# Mutating a nanobody against molybdenum cofactor guanylyltransferase

The target was molybdenum cofactor guanylyltransferase from a Myxococcales bacterium.

Target sequence: MWVGIFIGGQSRRMGGFPKGLLEAPDGRRIIERVIDEAERALPAASIRLIGEHPAYGFLGLPQIADDPPGIGPLGGFLAALSAARDSAVQRLVILSCDLPYVGGPLIRRLAEFAPEAPAVAPVDAARGGGEARWQPFFGHYRVEPSLVAASALHASGRRSLQGLFANLEDAVELPLGDEERAQLRDWDSPLDRQS

Starting nanobody, numbered sequentially along the chain: QVQLVESGGGLVQPGGSLRLSCAASGFPNGLRAMGWFRQDPGKEREFVAALYWADGGTAYADSVKGRFTISRDNAKNTLYLQMNNPKPEDTAVYYCARIGYVGGGLSEDDVLYWGQGTQVTVSS

In silico complex, binder last:
Amino acid sequence: MWVGIFIGGQSRRMGGFPKGLLEAPDGRRIIERVIDEAERALPAASIRLIGEHPAYGFLGLPQIADDPPGIGPLGGFLAALSAARDSAVQRLVILSCDLPYVGGPLIRRLAEFAPEAPAVAPVDAARGGGEARWQPFFGHYRVEPSLVAASALHASGRRSLQGLFANLEDAVELPLGDEERAQLRDWDSPLDRQS
Amino acid sequence: QVQLVESGGGLVQPGGSLRLSCAASGFPNGLRAMGWFRQDPGKEREFVAALYWADGGTAYADSVKGRFTISRDNAKNTLYLQMNNPKPEDTAVYYCARIGYVGGGLSEDDVLYWGQGTQVTVSS
């Protein structure tokens, strides 16, 4: 099994600043906290960064470049799923690098829930009018069926990761309690709006 | 599976010496930081020593400085604790630990994976 931490490209809201490098009050960077909780949950899983950015080089983790480039997060998903397949890895957990509150028990639950499903992720209330529901950056993917679905999405000219889940008809929602949902808050909202 | 296996514990006389070993295996992302903690019954585990795997940098609890030495063998993925001039108050279960990223002081909450522990008894 692999864990892929989605770093993407430079953040446009932060003037290109990599969001995973924001410091938590305990002095660790947000991505360092995510790595620690992933290792606590899944100590035998190999960790990869999904995306390339020189500022993450200090972590010493392999970085997977978008392929194809320039198609948004789908390029990262395609590249990570293809790399996992090429390494004979059957299961991939994808985490956002911007999860300052996530705990290892929730990551482990994601990795173990509905193990025969082609994908597992939470579903949120829609933002901005009810269009996006799945959380693809907190998901557990079986590599082959997810690569097939992501490839079909790309071939049709579509780029939305909500469309990925539409192509995975047997995808399963990870049910979350209120405390677990709070663990998936990102760091962007208050700090980014104040700068 | 990830594994930490301690060995070398036992009975030692005050002023003698003892060396603990910890063989690490199955850690796919490397060993980045490793350490030793110890525990008396009914108490929390306390920090003893840590080593950063890449550059060999070390840290020690004040109670063991100058007496204990942490070291490694990169080829064997093995961590060591050399215990010189042990005192009765060093009697404890000693745990090998795989440590995460550290933002502040080292505590048991910074440990990602524990060994099973090995008993060290310093006779009076």

All structures and binding effects described here were computed, not measured.

## Variant 1: A54P

Ala54, in the nanobody's CDR2, had no lasting contact with the target and was replaced by proline. Predicted binding was essentially unchanged, and the starting design remained the parent. Pro54 also stayed clear of the target, which probably explains why its rigid ring made little difference.

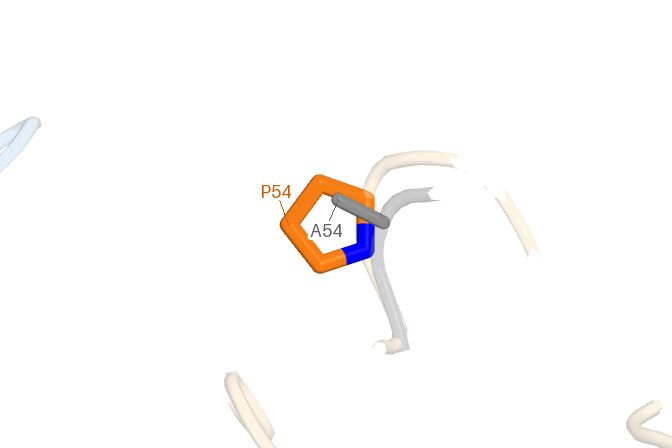
A54P, with the old side chain in gray and the new in orange; target residues, blue in other close-ups, are too distant to appear. These views use one predicted model apiece and draw its polar contacts as dashes; a bond that most other predictions lack is treated as absent in the text.

## Variant 2: P28S, N29W and G100Y

In CDR1, Pro28 rested against target Ala44, Ala45 and Ser46, while Asn29 hydrogen-bonded to the backbone of target Ala45 and Ile47. Gly100 in CDR3 grazed target Asp36.

The triple mutant scored far below the parent and was discarded. It could not be placed reliably on the target. Tryptophan cannot reproduce the hydrogen bonding of a small amide, a plausible cause, although any of the mutations could have contributed.

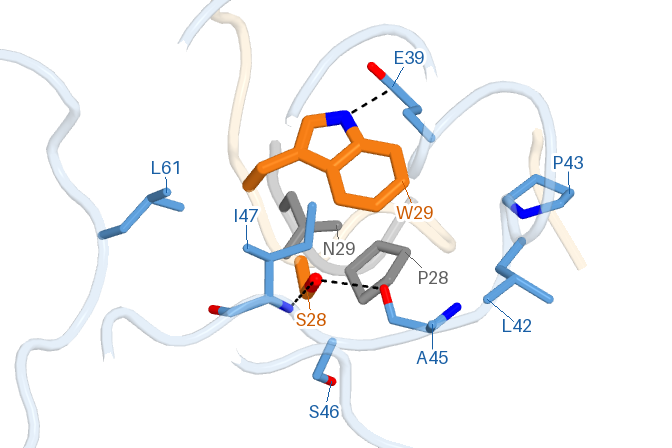
N29W and P28S beside target residues including Ala45, Ser46 and Ile47.

## Variant 3: N29P, V111T and L112D

Here Asn29 changed along with two CDR3 residues. The backbone of Val111 hydrogen-bonded to target Arg40, and Leu112 lay against target Asp36, Glu39 and Arg40.

The calculation strongly disfavored this combination, and the parent was kept. No dependable binding mode emerged. Proline lacks asparagine's side-chain amide, and Asp112 would bring negative charge close to two target carboxylates, so either might have been responsible.

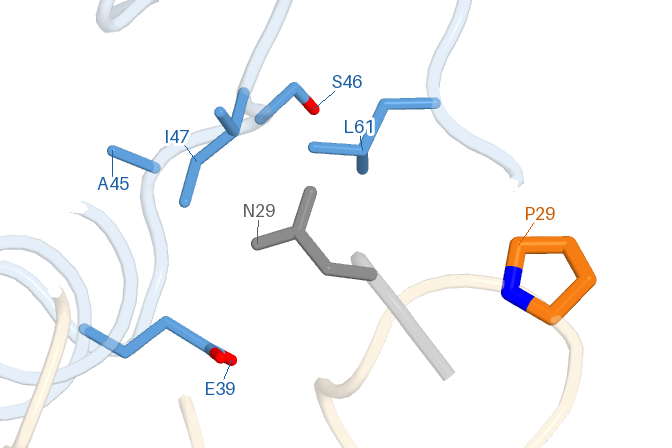
N29P laid onto the parent's pose, near target Ala45, Ser46 and Ile47.

## Variant 4: Y101H

Tyr101 in CDR3 contacted target Arg28, Glu32, Ile35, Asp36 and Leu59, and its backbone hydrogen-bonded to Asp36. Histidine was predicted to strengthen binding, and this variant became the parent.

His101 touched only target Arg28, and the nanobody shifted. Its Arg32 reached target Ile35, while its Tyr52 hydrogen-bonded to target Glu32 and met Phe58. Nanobody Val2 and Pro28 gave up contacts around target Pro43 to Ser46. The smaller ring may have let the loops settle more comfortably against the target's acidic helix.

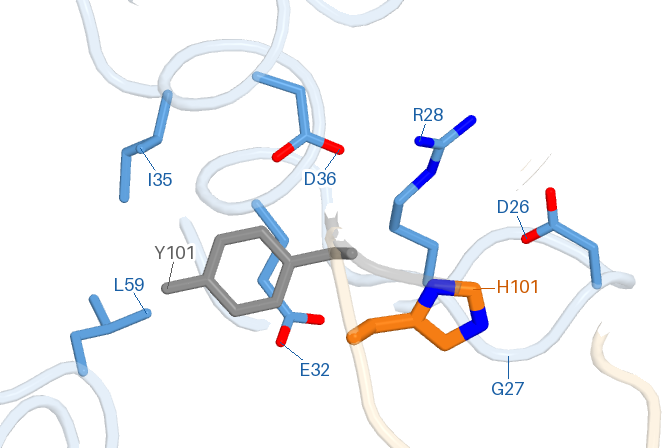
Y101H with target residues including Arg28, Glu32, Ile35 and Asp36.

## Variant 5: R32Y, A54R and G100S

In the new parent, Arg32 of CDR1 formed salt bridges with target Asp36 and Glu39 and lay against Ile35 and Leu59. Nanobody Ala54 now touched target Phe58, and Gly100 skimmed target Glu32 and Asp36.

These mutations were expected to reduce affinity sharply and were dropped. The modelled complex was too uncertain to interpret. Removing a positive charge from beside the acidic helix was one likely cost, but this variant did not isolate it.

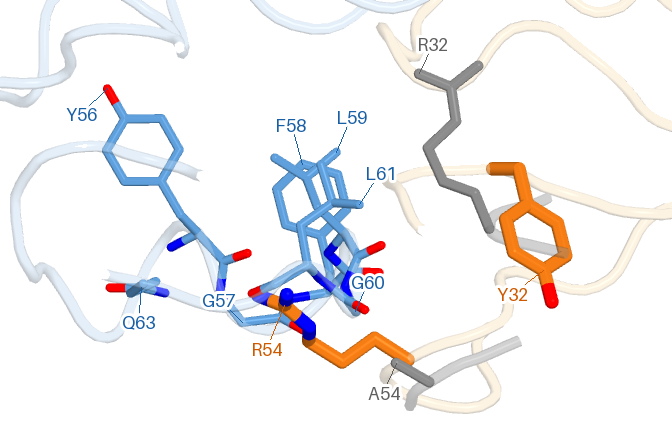
A54R and R32Y laid onto the parent's pose, near target Phe58, Leu59 and Gly60.

## Variant 6: R98K and H101G

Within CDR3, Arg98 formed a salt bridge with target Glu39, and His101 leaned on target Arg28. The double mutant scored below the parent and was not retained.

Lys98 preserved the salt bridge, whereas Gly101 only brushed target Asp36. The nanobody shifted, regaining the Val2 and Pro28 contacts but losing those that its Arg32 and Tyr52 had gained with Y101H. Loss of the histidine ring seemed the likelier cause.

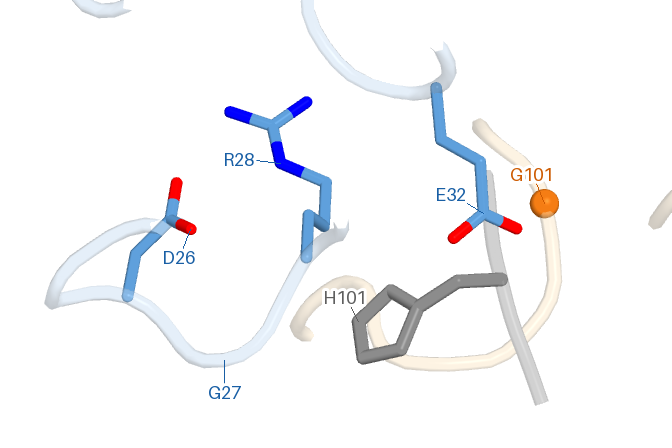
H101G in the double mutant, with target Asp26, Gly27, Arg28 and Glu32.

## Variant 7: H101G

This mutation removed the ring that touched target Arg28 while leaving nanobody Arg98 intact. It was predicted to weaken binding greatly, so His101 stayed.

Gly101 made only glancing contact with target Arg28, Glu32 and Asp36, and a new hydrogen bond from nanobody Asn29 to target Glu39 did not compensate. Glycine probably left a gap and loosened the loop. The contacts did not explain why the penalty was milder alongside R98K.

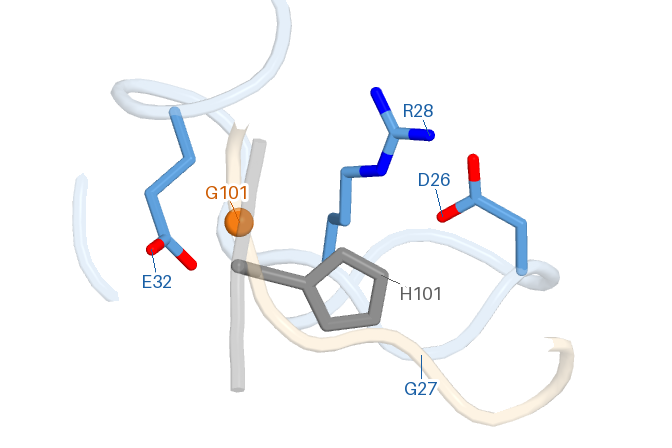
H101G alone, with target Asp26, Gly27, Arg28 and Glu32.

## Variant 8: R32D

Aspartate reversed the charge of nanobody Arg32, the salt-bridge partner of target Asp36 and Glu39. The variant scored far below the parent and was set aside. No trustworthy pose was found. A short acidic side chain would probably be repelled by those carboxylates and fall short of target Ile35 and Leu59.

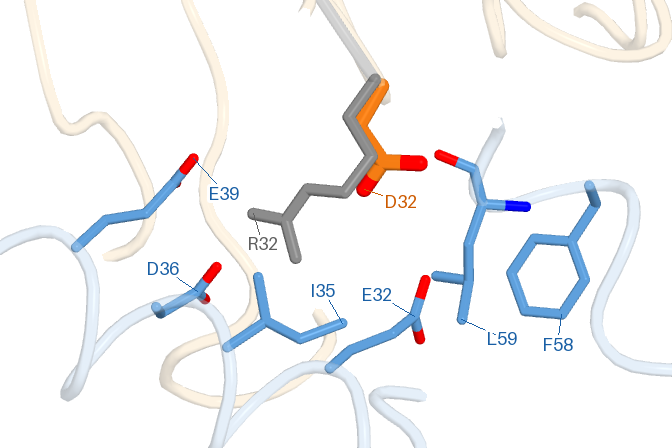
R32D laid onto the parent's pose, near target Ile35, Asp36, Glu39 and Leu59.

## Variant 9: Y113D

Tyr113, at the end of CDR3, made only marginal contact with target Glu39 and Pro43. Aspartate was expected to reduce affinity, and tyrosine was kept. Asp113 had no persistent target contact. Its charge may have been unwelcome near target Glu39, or the aromatic ring may have supported the nanobody's own loop.

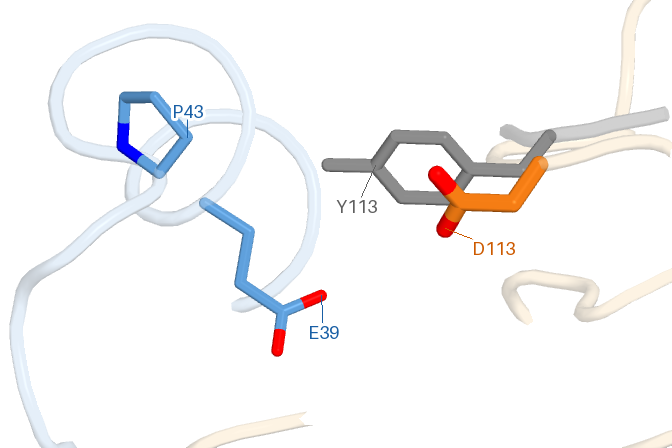
Y113D with target Glu39 and Pro43.

## Variant 10: R32Y

Nanobody Arg32, which spanned target Ile35, Asp36, Glu39 and Leu59, was now changed to tyrosine on its own. The calculation heavily disfavored the mutation, and the parent stood.

The variant's position on the target was uncertain. Since a large neutral residue fared poorly, as aspartate had, repulsion could not be the whole explanation. Arginine's positive charge, flexible reach or hydrogen-bond donors probably mattered.

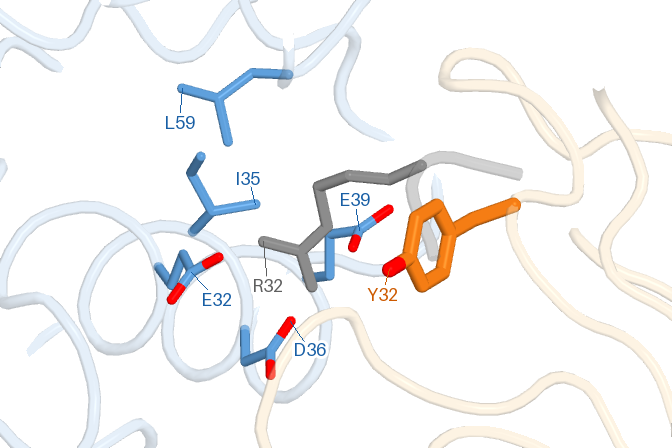
R32Y with target Glu32, Ile35, Asp36, Glu39 and Leu59.

## Variant 11: Y52M and L112F

Tyr52 in CDR2 hydrogen-bonded to target Glu32 and touched Phe58, while nanobody Leu112 sat against target Asp36 and Arg40. Together the mutations were predicted to weaken binding, and neither was carried forward.

Met52 still met target Phe58 but lost the hydrogen bond, and Phe112 contacted target Asp36, Glu39 and Arg40. Elsewhere in the nanobody, Asn29 gained a hydrogen bond to target Glu39, and Asp55 parted from target Phe58. The missing hydroxyl or the added bulk at position 112 could account for the decline.

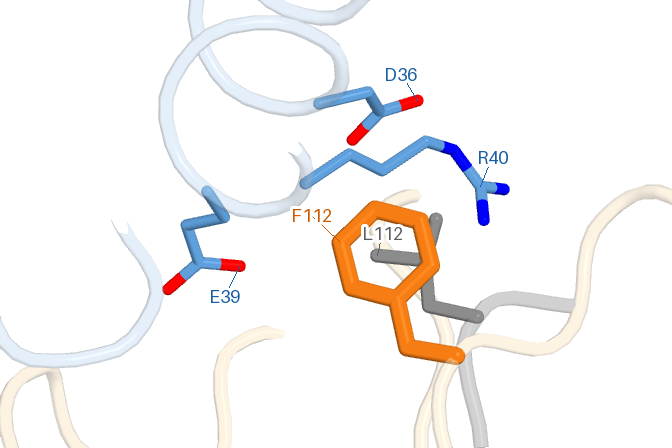
L112F with target Asp36, Glu39 and Arg40.

## Variant 12: N29A, H101A and Y113N

In the parent, Asn29 bonded to the backbone of target Ala45 and Ile47, His101 touched target Arg28, and Tyr113 bordered target Glu39 and Pro43.

This variant scored far below the parent and was rejected. It yielded no reliable complex. Trimming side chains in both CDR1 and CDR3 probably removed too much support, though the individual costs could not be separated.

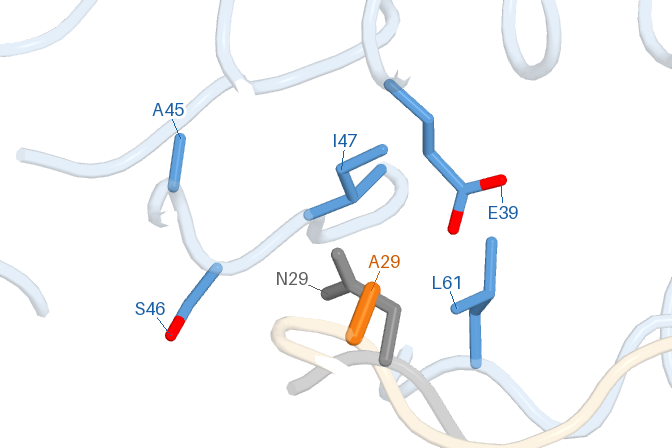
N29A laid onto the parent's pose, near target Ala45, Ser46 and Ile47.

## Variant 13: N29G

Besides its hydrogen bonds to the target backbone, nanobody Asn29 nestled against target Ser46 and Ile47. Glycine alone was expected to reduce affinity severely, and asparagine was retained.

The calculation settled on no convincing pose. This single mutation suggested that the amide was an anchor, in keeping with the combinations that had placed tryptophan, proline or alanine here.

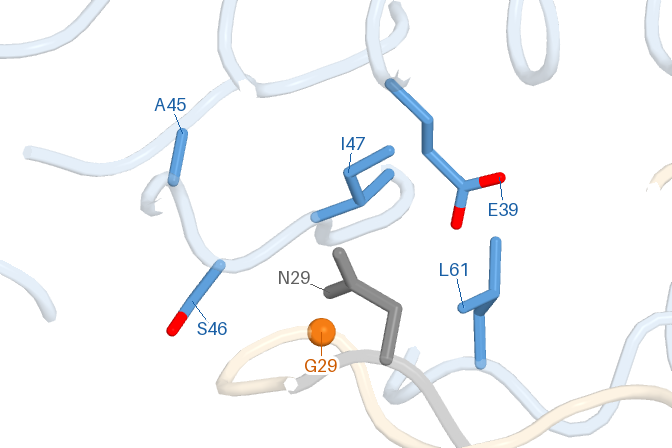
N29G with target residues including Ala45, Ser46 and Ile47.

## Variant 14: A54Q and D110N

Nanobody Ala54 touched target Phe58, and Asp110 in CDR3 lightly contacted target Arg28. The pair of mutations was favored by the calculation, and this variant became the parent.

Gln54 had no stable target contact, while Asn110 grazed target Arg28 and Asp36. The nanobody shifted, bringing Val2 against target Pro43 and Ala44, and Pro28 against target Ala45. Its Arg32 left target Ile35, and its Tyr52 left target Glu32 and Phe58. Removing a negative charge near the acidic helix may have helped, but neither mutation was tested alone.

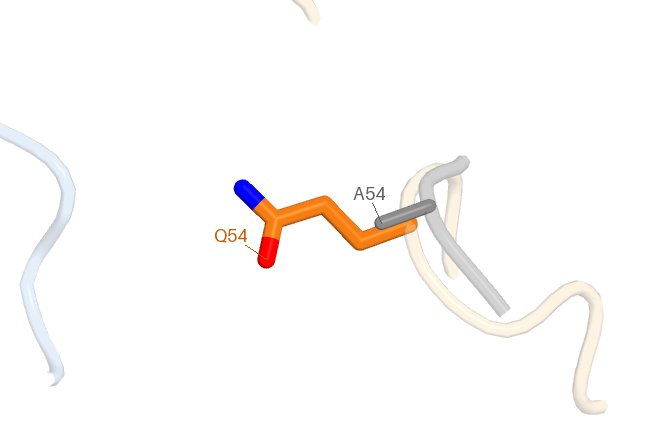
A54Q with the previous parent laid onto the new pose and no target residue near enough to draw.

## Variant 15: A33N, Q54P and G104S

Nanobody Ala33 and Gln54 had no sustained target contact, and Gly104 in CDR3 skimmed target Asp26 and Arg28. The three mutations were predicted to strengthen binding and were kept.

Asn33 and Pro54 stayed off the target, but Ser104 formed a backbone-to-backbone hydrogen bond with target Asp26. Nanobody Arg32 exchanged its salt bridges for hydrogen bonds to the backbone of target Leu59 and Gly60 and contact with Leu61. Nanobody Asn29 lost a hydrogen bond to target Glu39. Serine, less flexible than glycine, may have steadied CDR3, although the gain could be assigned only to the set.

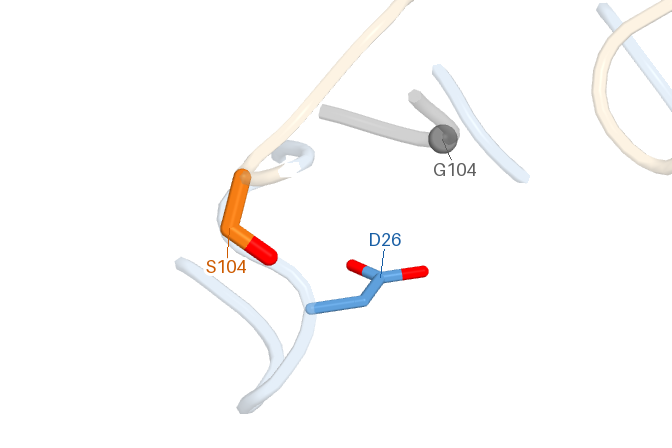
G104S beside target Asp26, with the previous parent laid onto the new pose.

## The final design

Variant 15 was the best overall, carrying A33N, A54P, Y101H, G104S and D110N relative to the start. It scored far above the starting nanobody, and its interface was predicted with confidence.

Final sequence: QVQLVESGGGLVQPGGSLRLSCAASGFPNGLRNMGWFRQDPGKEREFVAALYWPDGGTAYADSVKGRFTISRDNAKNTLYLQMNNPKPEDTAVYYCARIGHVGSGLSEDNVLYWGQGTQVTVSS

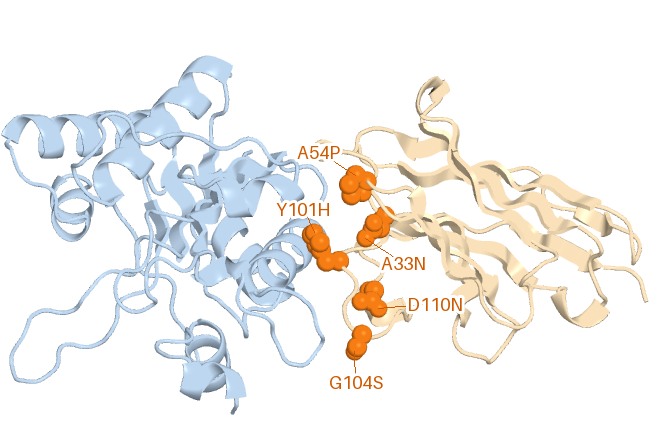
The final complex, with the target in pale blue, the nanobody in pale orange and side chains that differ from the start as orange spheres.

## What this target wants from a binder

In CDR1, the predictions favored a small amide, Asn29, bonded to the backbone of target Ala45 and Ile47, with Pro28 packed alongside. They also favored a long, positive hydrogen-bond donor, Arg32, which could reach either the target's acidic helix or its Leu59 to Leu61 loop.

In CDR3, histidine was preferred to tyrosine or glycine at position 101, where it finally lay against target Arg28, Glu32, Ile35 and Asp36 and hydrogen-bonded to Asp36. The best design kept a positive residue at 98 opposite target Glu39, leucine at 112 against the helix and tyrosine at 113. Backbone hydrogen bonds tied its Ser104 to target Asp26, and its Asp109 and Val111 to target Arg40. In CDR2, Trp53 covered target Leu59, while position 54 accepted alanine, glutamine or proline.

The predictions argued against stripping the side chain from nanobody position 29 or 101, placing tyrosine at 32, or introducing aspartate at 32 or 113, near the target's own carboxylates.